Side-chain substitutions in a minibinder and their predicted effects

The target was a gamma-glutamylcyclotransferase AIG2-like domain-containing protein from Methylomonas.

Target sequence: MSAGRLQADQPEFPVNDLVNPIRDYLFVYGSLRRKPGACSNHPLLAGCEWLGPATLAGRLYRLDAYPGAVDAGRGRIQGEVYRLRNGRRTLAALDLYEECTRQFPQPHEYRRVCRPVRLAGGRVLSAWVYLYNRPTAGLSAIAGGDYFSPHSGTA

Starting binder sequence: NEEIIRALERILSSLLAIRRELKRMMEEASRAGSEERKRIITTLLNITNYAMDVTLYLIIKLEEQ

This is the structural model for those sequences.
């Protein structure tokens, strides 16, 4: 058995994304964040180093079941930065999870881009982030840019 | 591990297809203004996303062996 190989000639991982891993950092702002009160990473980030809370310039919107960040407008988006240990594999899995590989029809709902993010101590890093790629007219902005903040009067 | 990983990859492909259909149904529910359908579809999306998380986690763990 060929150890360590998923399948020869499998087309599920986009080769171009795998051969261009310029950054080792990932900023997450939604379901991939550590849950409030938890001290363990989301399973998809289990092998990554949590660097702590961080912010991204932009606005965060609530999309029915999940959030969408855009890098325009006023405001800061609350999130976390991870240092990727096996970045090629992790980003390939996340690209598939976020449906931004070539097997999905364009335009994709999210796009992966690199953006400056600020850690709590003031350090600025260039990090990968999945930005929402559809119009935001009519969507509800999340106040304070924090996916885990309750809505006003949340029960 | 190789046969189990291939099975998990097939499961992941199916889950992605289900999620895409659920997203299409969510767009239709939003156009219809049906909050009840949106809630049901949100629940199904959450279940599907959880299954995808576990499936990806298992593939990664088995490849480390």
């Amino acid at each position: 058995m060929s150890a360590g190989r998923l399948q020869a000639d499998q087309p599920e991982f986009p080769v171009n994304d795998l051969v261009n891993p310029i950054r080792d950092y990932l900023f997450v702002y939604g379901s991939l964040r550590r849950k409030p009160g938890a001290c363990s990473n989301h399973p998809l980030l289990a092998g990554c180093e949590w660097l702590g809370p961080a912010t991204l310039a932009g606005r965060l919107y609530r999309l029915d079941a999940y959030p969408g960040a855009v890098d325009a407008g006023r405001g800061r988006i609350q999130g976390e930065v991870y240092r990727l240990r096996n970045g090629r594999r992790t980003l390939a899995a996340l690209d598939l999870y976020e449906e931004c590989t070539r097997q999905f029809p364009q335009p994709h709902e999210y796009r992966r881009v690199c953006r400056p993010v600020r850690l709590a101590g003031g350090r600025v890093l260039s990090a990968w982030v999945y930005l929402y790629n559809r119009p935001t007219a009519g969507l509800s902005a999340i106040a304070g840019g924090d996916y885990f903040s309750p809505h006003s009067g949340t029960a | 591990n190789e046969e189990i990983i291939r099975a998990l990859e097939r499961i992941l492909s199916s889950l992605l297809a289900i999620r895409r259909e659920l997203k299409r149904m969510m767009e239709e529910a939003s156009r219809a203004g049906s909050e009840e359908r949106k809630r049901i579809i949100t629940t199904l999306l959450n279940i599907t996303n959880y299954a995808m998380d576990v499936t990806l986690y298992l593939i990664i763990k088995l490849e480390e062996q």

All structures and binding outcomes described here were computed, and none was measured.

The first step applied Arg19Trp to the starting binder, which served as the initial template. Arg19, in helix 1, formed a salt bridge with target Glu99 and a hydrogen bond to the backbone of target Tyr97. With tryptophan in place, predicted binding fell, and no reliable pose emerged. The neutral ring probably could not replace a group that both paired with an acid and donated to the backbone.

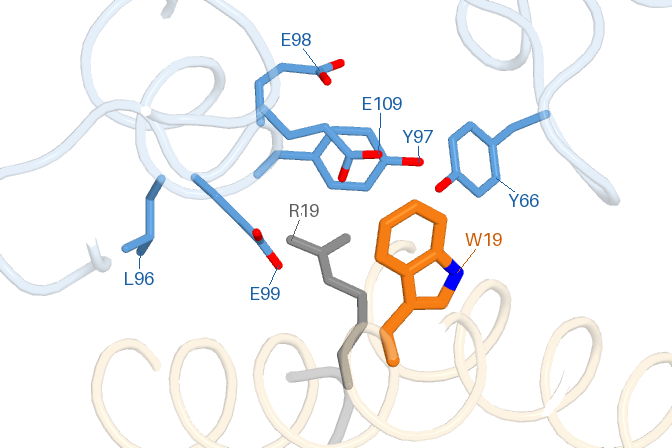
Arg19Trp near target Tyr97 and Glu99, with the old side chain gray, the new one orange and target residues blue. The close-ups each come from a single predicted structure, whose polar contacts are dashed; the discussion ignores those that don't recur across predictions.

Ser13Ala changed a helix 1 residue that had no steady contact with the target. The complex was predicted to form about as readily as the template's. Alanine made no steady contact either, although binder Tyr57 now touched target Ala46. The hydroxyl appeared dispensable, but the substitution was not retained.

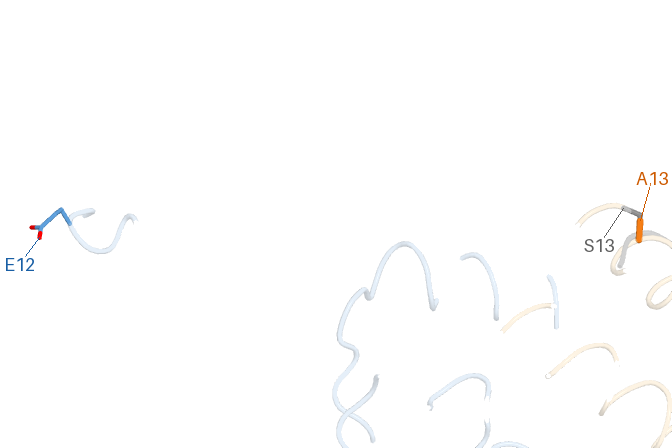
Ser13Ala, shown with target Glu12.

Leu12Val shortened a helix 1 side chain that rested against target Leu96. The swap gave a much stronger predicted binder, which became the template. Valine still touched Leu96, while on helix 2, binder Tyr50 and Val54 gained contact with target Pro43. Binder Asp53 reached target Leu44 but lost its hydrogen bond to target Tyr97, and binder Arg20 left target Phe104. The smaller residue may have let the helices settle differently.

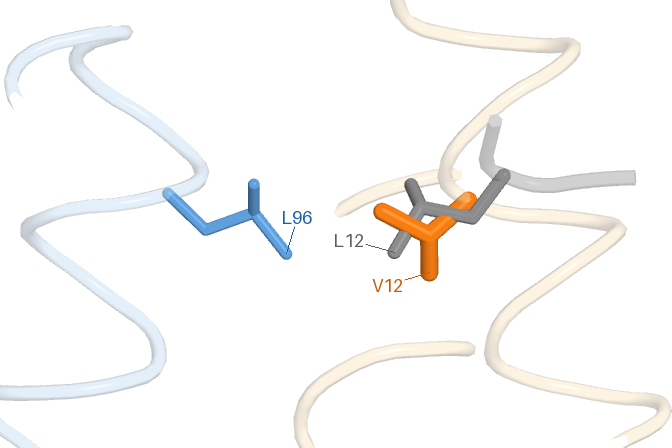
Leu12Val beside target Leu96.

Leu56Met altered a helix 2 residue nestled among target Leu44, Ala93 and Tyr97. With methionine there, modelled binding dropped sharply. The new side chain kept those partners and added target Leu96, but binder Val12 lost Leu96, binder Tyr57 lost Leu44, and binder Arg20 lost its salt bridge to target Glu99. The longer chain perhaps unsettled the surrounding fit, and leucine stayed.

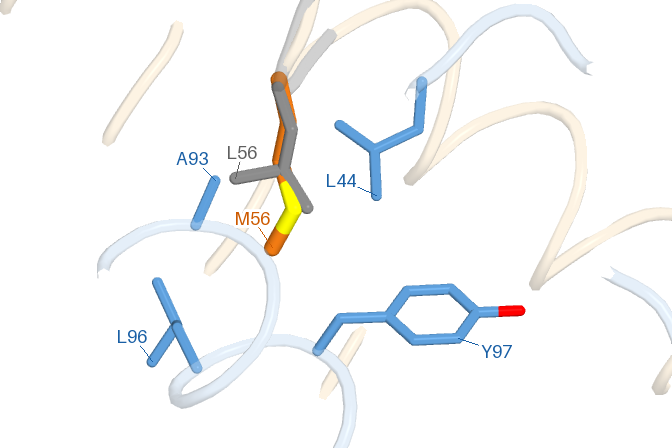
Leu56Met among target Leu44, Ala93, Leu96 and Tyr97.

The next step combined Ser34Asp, at a loop position without steady target contact, and Glu63Gln in helix 2. Glu63 held target Arg89 through packing, a salt bridge and a backbone hydrogen bond. The complex was expected to form about as readily as before, so the template stood. Asp34 found no partner, while Gln63 traded the salt bridge for a hydrogen bond, which may have compensated. Target Glu99 gained a salt bridge with binder Lys23 and lost contact with binder Leu16.

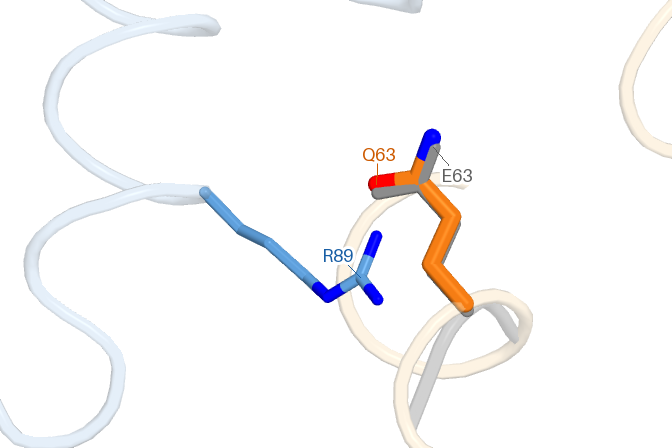
Glu63Gln beside target Arg89.

Glu63Gln was then made alone, again removing the charge paired with target Arg89. The variant was predicted to bind much like the template and was not adopted. Gln63 retained the packing and backbone hydrogen bond, this time without an additional hydrogen bond, suggesting that the salt bridge had contributed little.

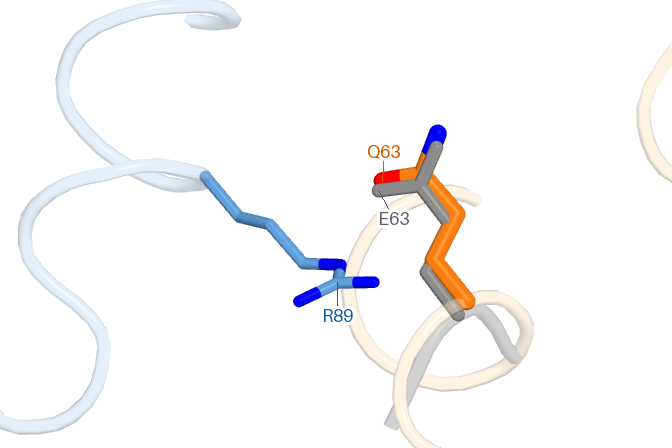
Glu63Gln as a single substitution, with target Arg89.

Arg20Lys and Leu56Lys together replaced an arginine paired with target Glu99 and the leucine lying on target Leu44, Ala93 and Tyr97. With both lysines present, computed binding fell steeply. The pose shifted: Lys20 had no steady partner, Lys56 reached Glu99 and the Tyr97 backbone, and target Leu96 exchanged binder Val12 and Leu16 for Ile59 and Ile60. A charge probably suited the nonpolar patch poorly, although the step did not separate the two substitutions. Neither was kept.

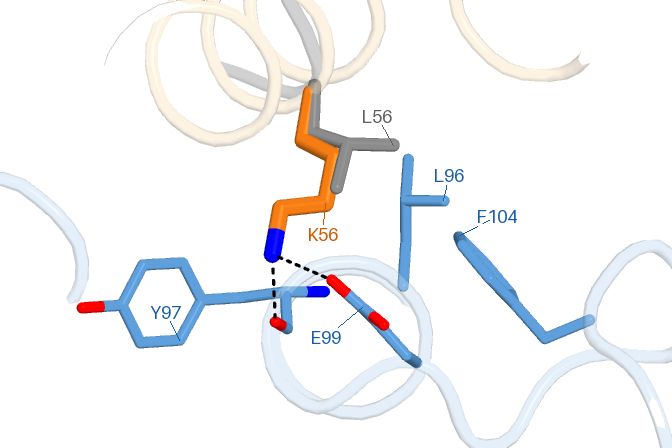
Leu56Lys near target Leu96, Tyr97 and Glu99, with the old binder laid onto the new pose.

Arg19Phe returned to the arginine that linked target Glu99 and the Tyr97 backbone. The complex was predicted to form far less readily than the template's, and the binder could not be placed with confidence. Phenylalanine offered neither a charge nor a side-chain hydrogen bond donor, which likely explained the loss.

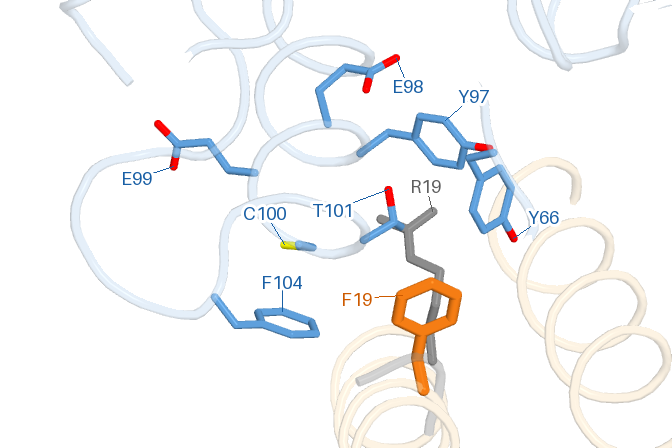
Arg19Phe near target Tyr66, Tyr97, Glu99 and Phe104.

Met52Tyr put an aromatic ring where a helix 2 methionine lay against target Tyr97. The exchange produced a much weaker predicted binder, with no dependable pose, and was discarded. A rigid, bulky ring may not have fitted a space to which flexible methionine could adapt.

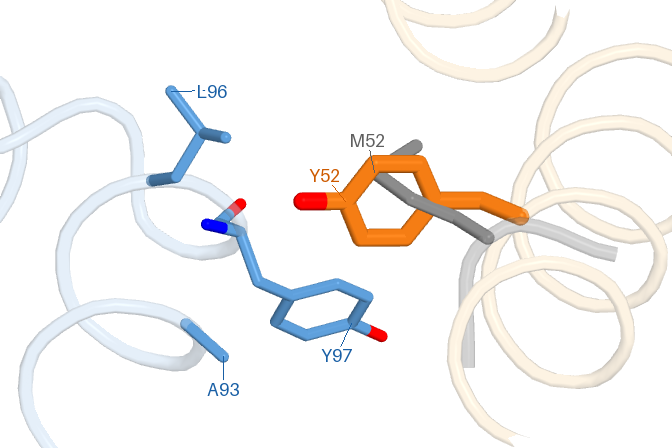
Met52Tyr near target Ala93, Leu96 and Tyr97.

Met52Val and Leu56Ile changed two residues that shared target Tyr97, the leucine also touching target Leu44 and Ala93. With this pair installed, predicted binding fell far below the template's, and the new contacts were uncertain. Both replacements branch close to the backbone, so reach and shape may have been at fault, but neither could be blamed individually.

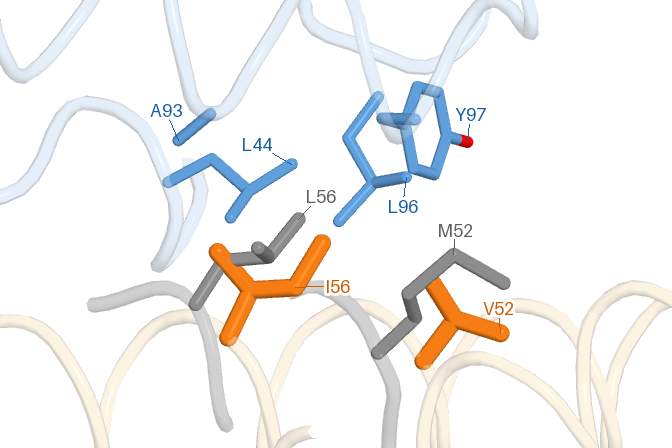
Met52Val and Leu56Ile with target Leu44, Ala93, Leu96 and Tyr97.

Met26His and Tyr50Val involved both helices, where Met26 touched target Asp64 and Tyr50 leaned on target Pro43. The modelled complex formed much less readily, and the template remained. No trustworthy pose was available to explain why, though packing could have been lost at either site.

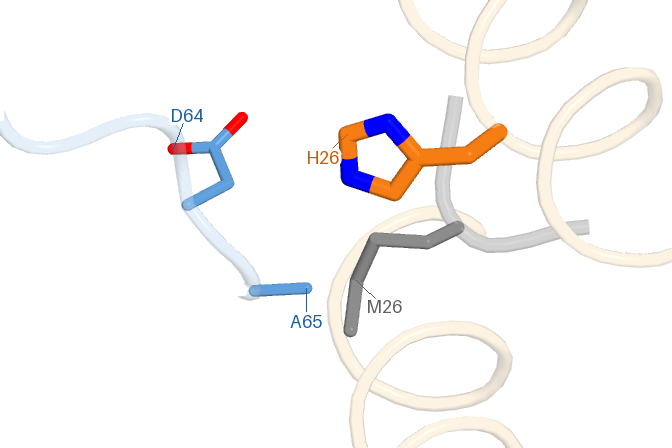
Met26His beside target Asp64 and Ala65.

Asp53Gln was paired with Glu63Gln. In helix 2, Asp53 lay against target Leu44 and Tyr97, while Glu63 engaged target Arg89. The two glutamines made a far stronger predicted binder, which became the template. Gln53 kept the old packing, added target Pro43, and formed hydrogen bonds with Tyr97 and the Leu44 backbone. The salt bridges from binder positions 20 and 63 disappeared. Since Glu63Gln alone had changed little, the gain probably came from Gln53, whose longer, neutral amide could donate hydrogen bonds that aspartate could not.

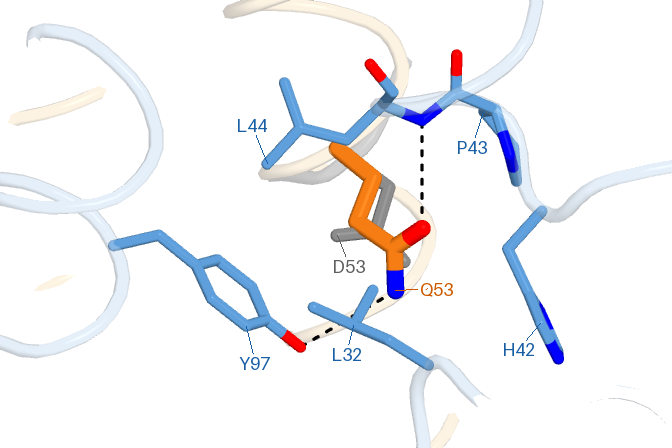
Asp53Gln among target His42, Pro43, Leu44 and Tyr97.

Ser34Asp and Leu56Phe combined the loop substitution with enlargement of the residue seated on target Leu44, Ala93 and Tyr97. With both in place, computed binding declined, and neither was retained. Phe56 added target Leu96 and binder Gln63 gained a hydrogen bond to target Arg89. However, binder Gln53 lost its bond to the Leu44 backbone, binder Tyr57 lost Leu44, and binder Ile60 lost Ala93. As Asp34 still had no steady contact, crowding by the ring seemed the likelier cause.

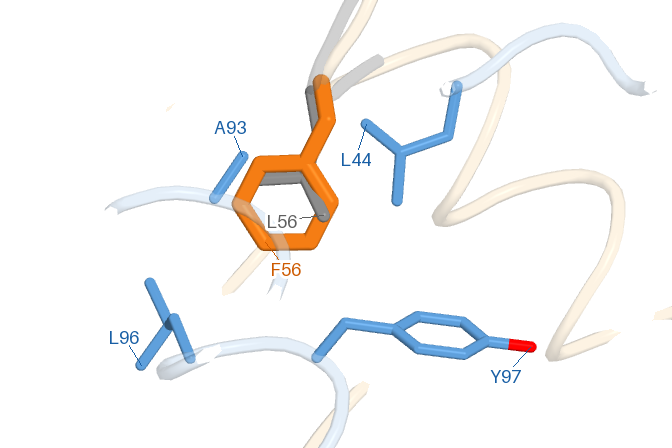
Leu56Phe among target Leu44, Ala93, Leu96 and Tyr97.

Arg20Lys was next made alone, in a template whose Arg20 only grazed target Glu99 and Phe104. The complex was predicted to assemble about as readily, and arginine stayed. Lysine made no lasting contact, and binder Tyr57 slipped off target Leu44. Position 20 apparently contributed little in this setting.

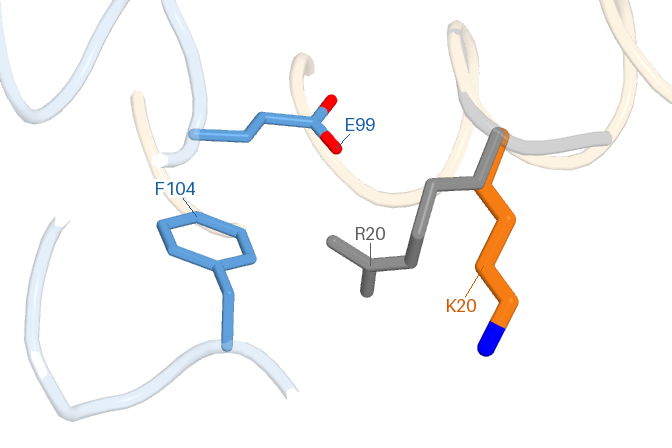
Arg20Lys near target Glu99 and Phe104.

Arg19Leu and Asn49Phe replaced two polar partners of target Tyr97. Arg19 bound its backbone as well as target Glu99, and Asn49 leaned on it from helix 2. The swaps left a far weaker predicted binder than the template, with no settled pose. Losing the arginine was a plausible cause, given the earlier steps, but the effect of Phe49 remained unknown.

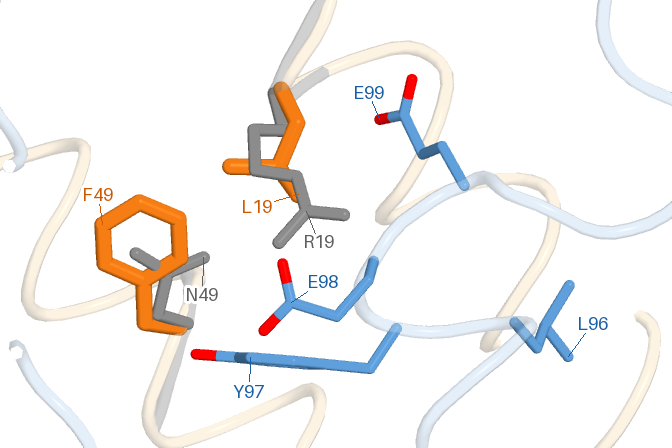
Arg19Leu and Asn49Phe near target Tyr97 and Glu99, with the variant laid onto the earlier design's pose.

Glu27Arg reversed a helix 1 charge that only brushed target Asp64, and Tyr50Trp enlarged the ring on target Pro43. With both present, predicted binding stayed about level, and the template was unchanged. Arg27 remained at the margin of Asp64 without forming a salt bridge. Trp50 still lay on Pro43, suggesting that either aromatic face could serve.

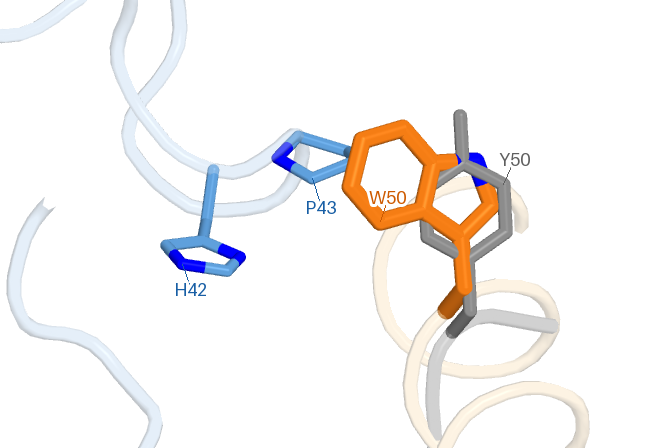
Tyr50Trp beside target His42 and Pro43.

Ser13Ala and Arg19Gln changed the serine without a steady partner and the arginine bound to target Glu99 and the Tyr97 backbone. The complex was expected to form far less readily, and no credible pose was found. Ser13Ala had been neutral in an earlier template, which pointed to Gln19. Polarity without arginine's charge and reach was apparently insufficient.

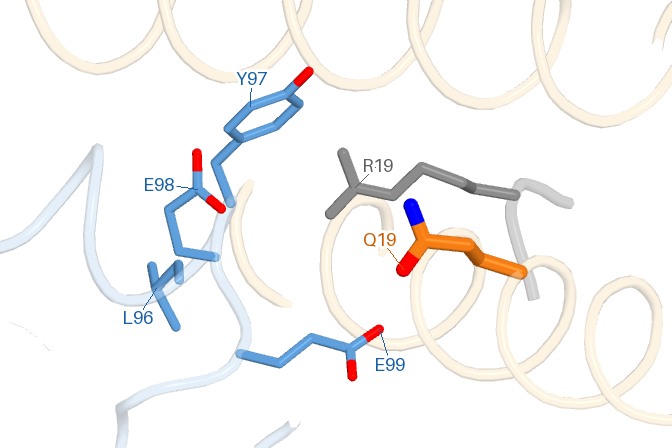
Arg19Gln near target Leu96, Tyr97, Glu98 and Glu99.

The best design carried Leu12Val, Asp53Gln and Glu63Gln. It was predicted to bind far better than the starting binder, with a confidently modelled interface.

Final binder sequence: NEEIIRALERIVSSLLAIRRELKRMMEEASRAGSEERKRIITTLLNITNYAMQVTLYLIIKLQEQ

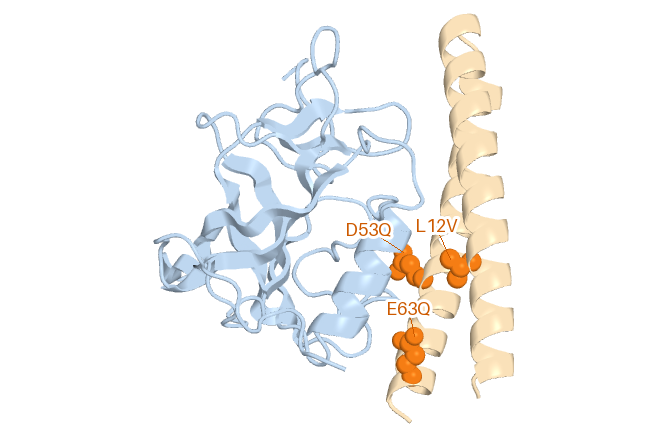
The final complex, with the target pale blue, the binder pale orange and the side chains changed from the start as orange spheres.

Overall, the predictions favored a close fit around target Tyr97 and the nearby Pro43, Leu44, Ala93 and Leu96. On binder helix 2, this meant flexible methionine at 52, leucine at 56 and a hydrogen-bonding glutamine at 53. An aromatic ring at 50 joined Val54 and Tyr57 against target Pro43, and either glutamate or glutamine at 63 served against target Arg89. On helix 1, the predictions favored compact valine at 12 beside target Leu96, and arginine at 19 to engage target Glu99 and the Tyr97 backbone. Binder Leu16, Lys23 and Met26 also made contacts, but their individual importance was untested.

The changes to avoid were uncharged replacements for Arg19, tyrosine at 52 and methionine at 56. Valine at 52 and isoleucine, phenylalanine or lysine at 56 were also suspect, although each was tried only alongside another substitution. The substitutions at binder positions 13, 20, 27 and 34 brought no evident benefit. The predictions thus favored side chains of suitable length and shape at the center of the interface over added bulk there or extra charge pairs at its edge.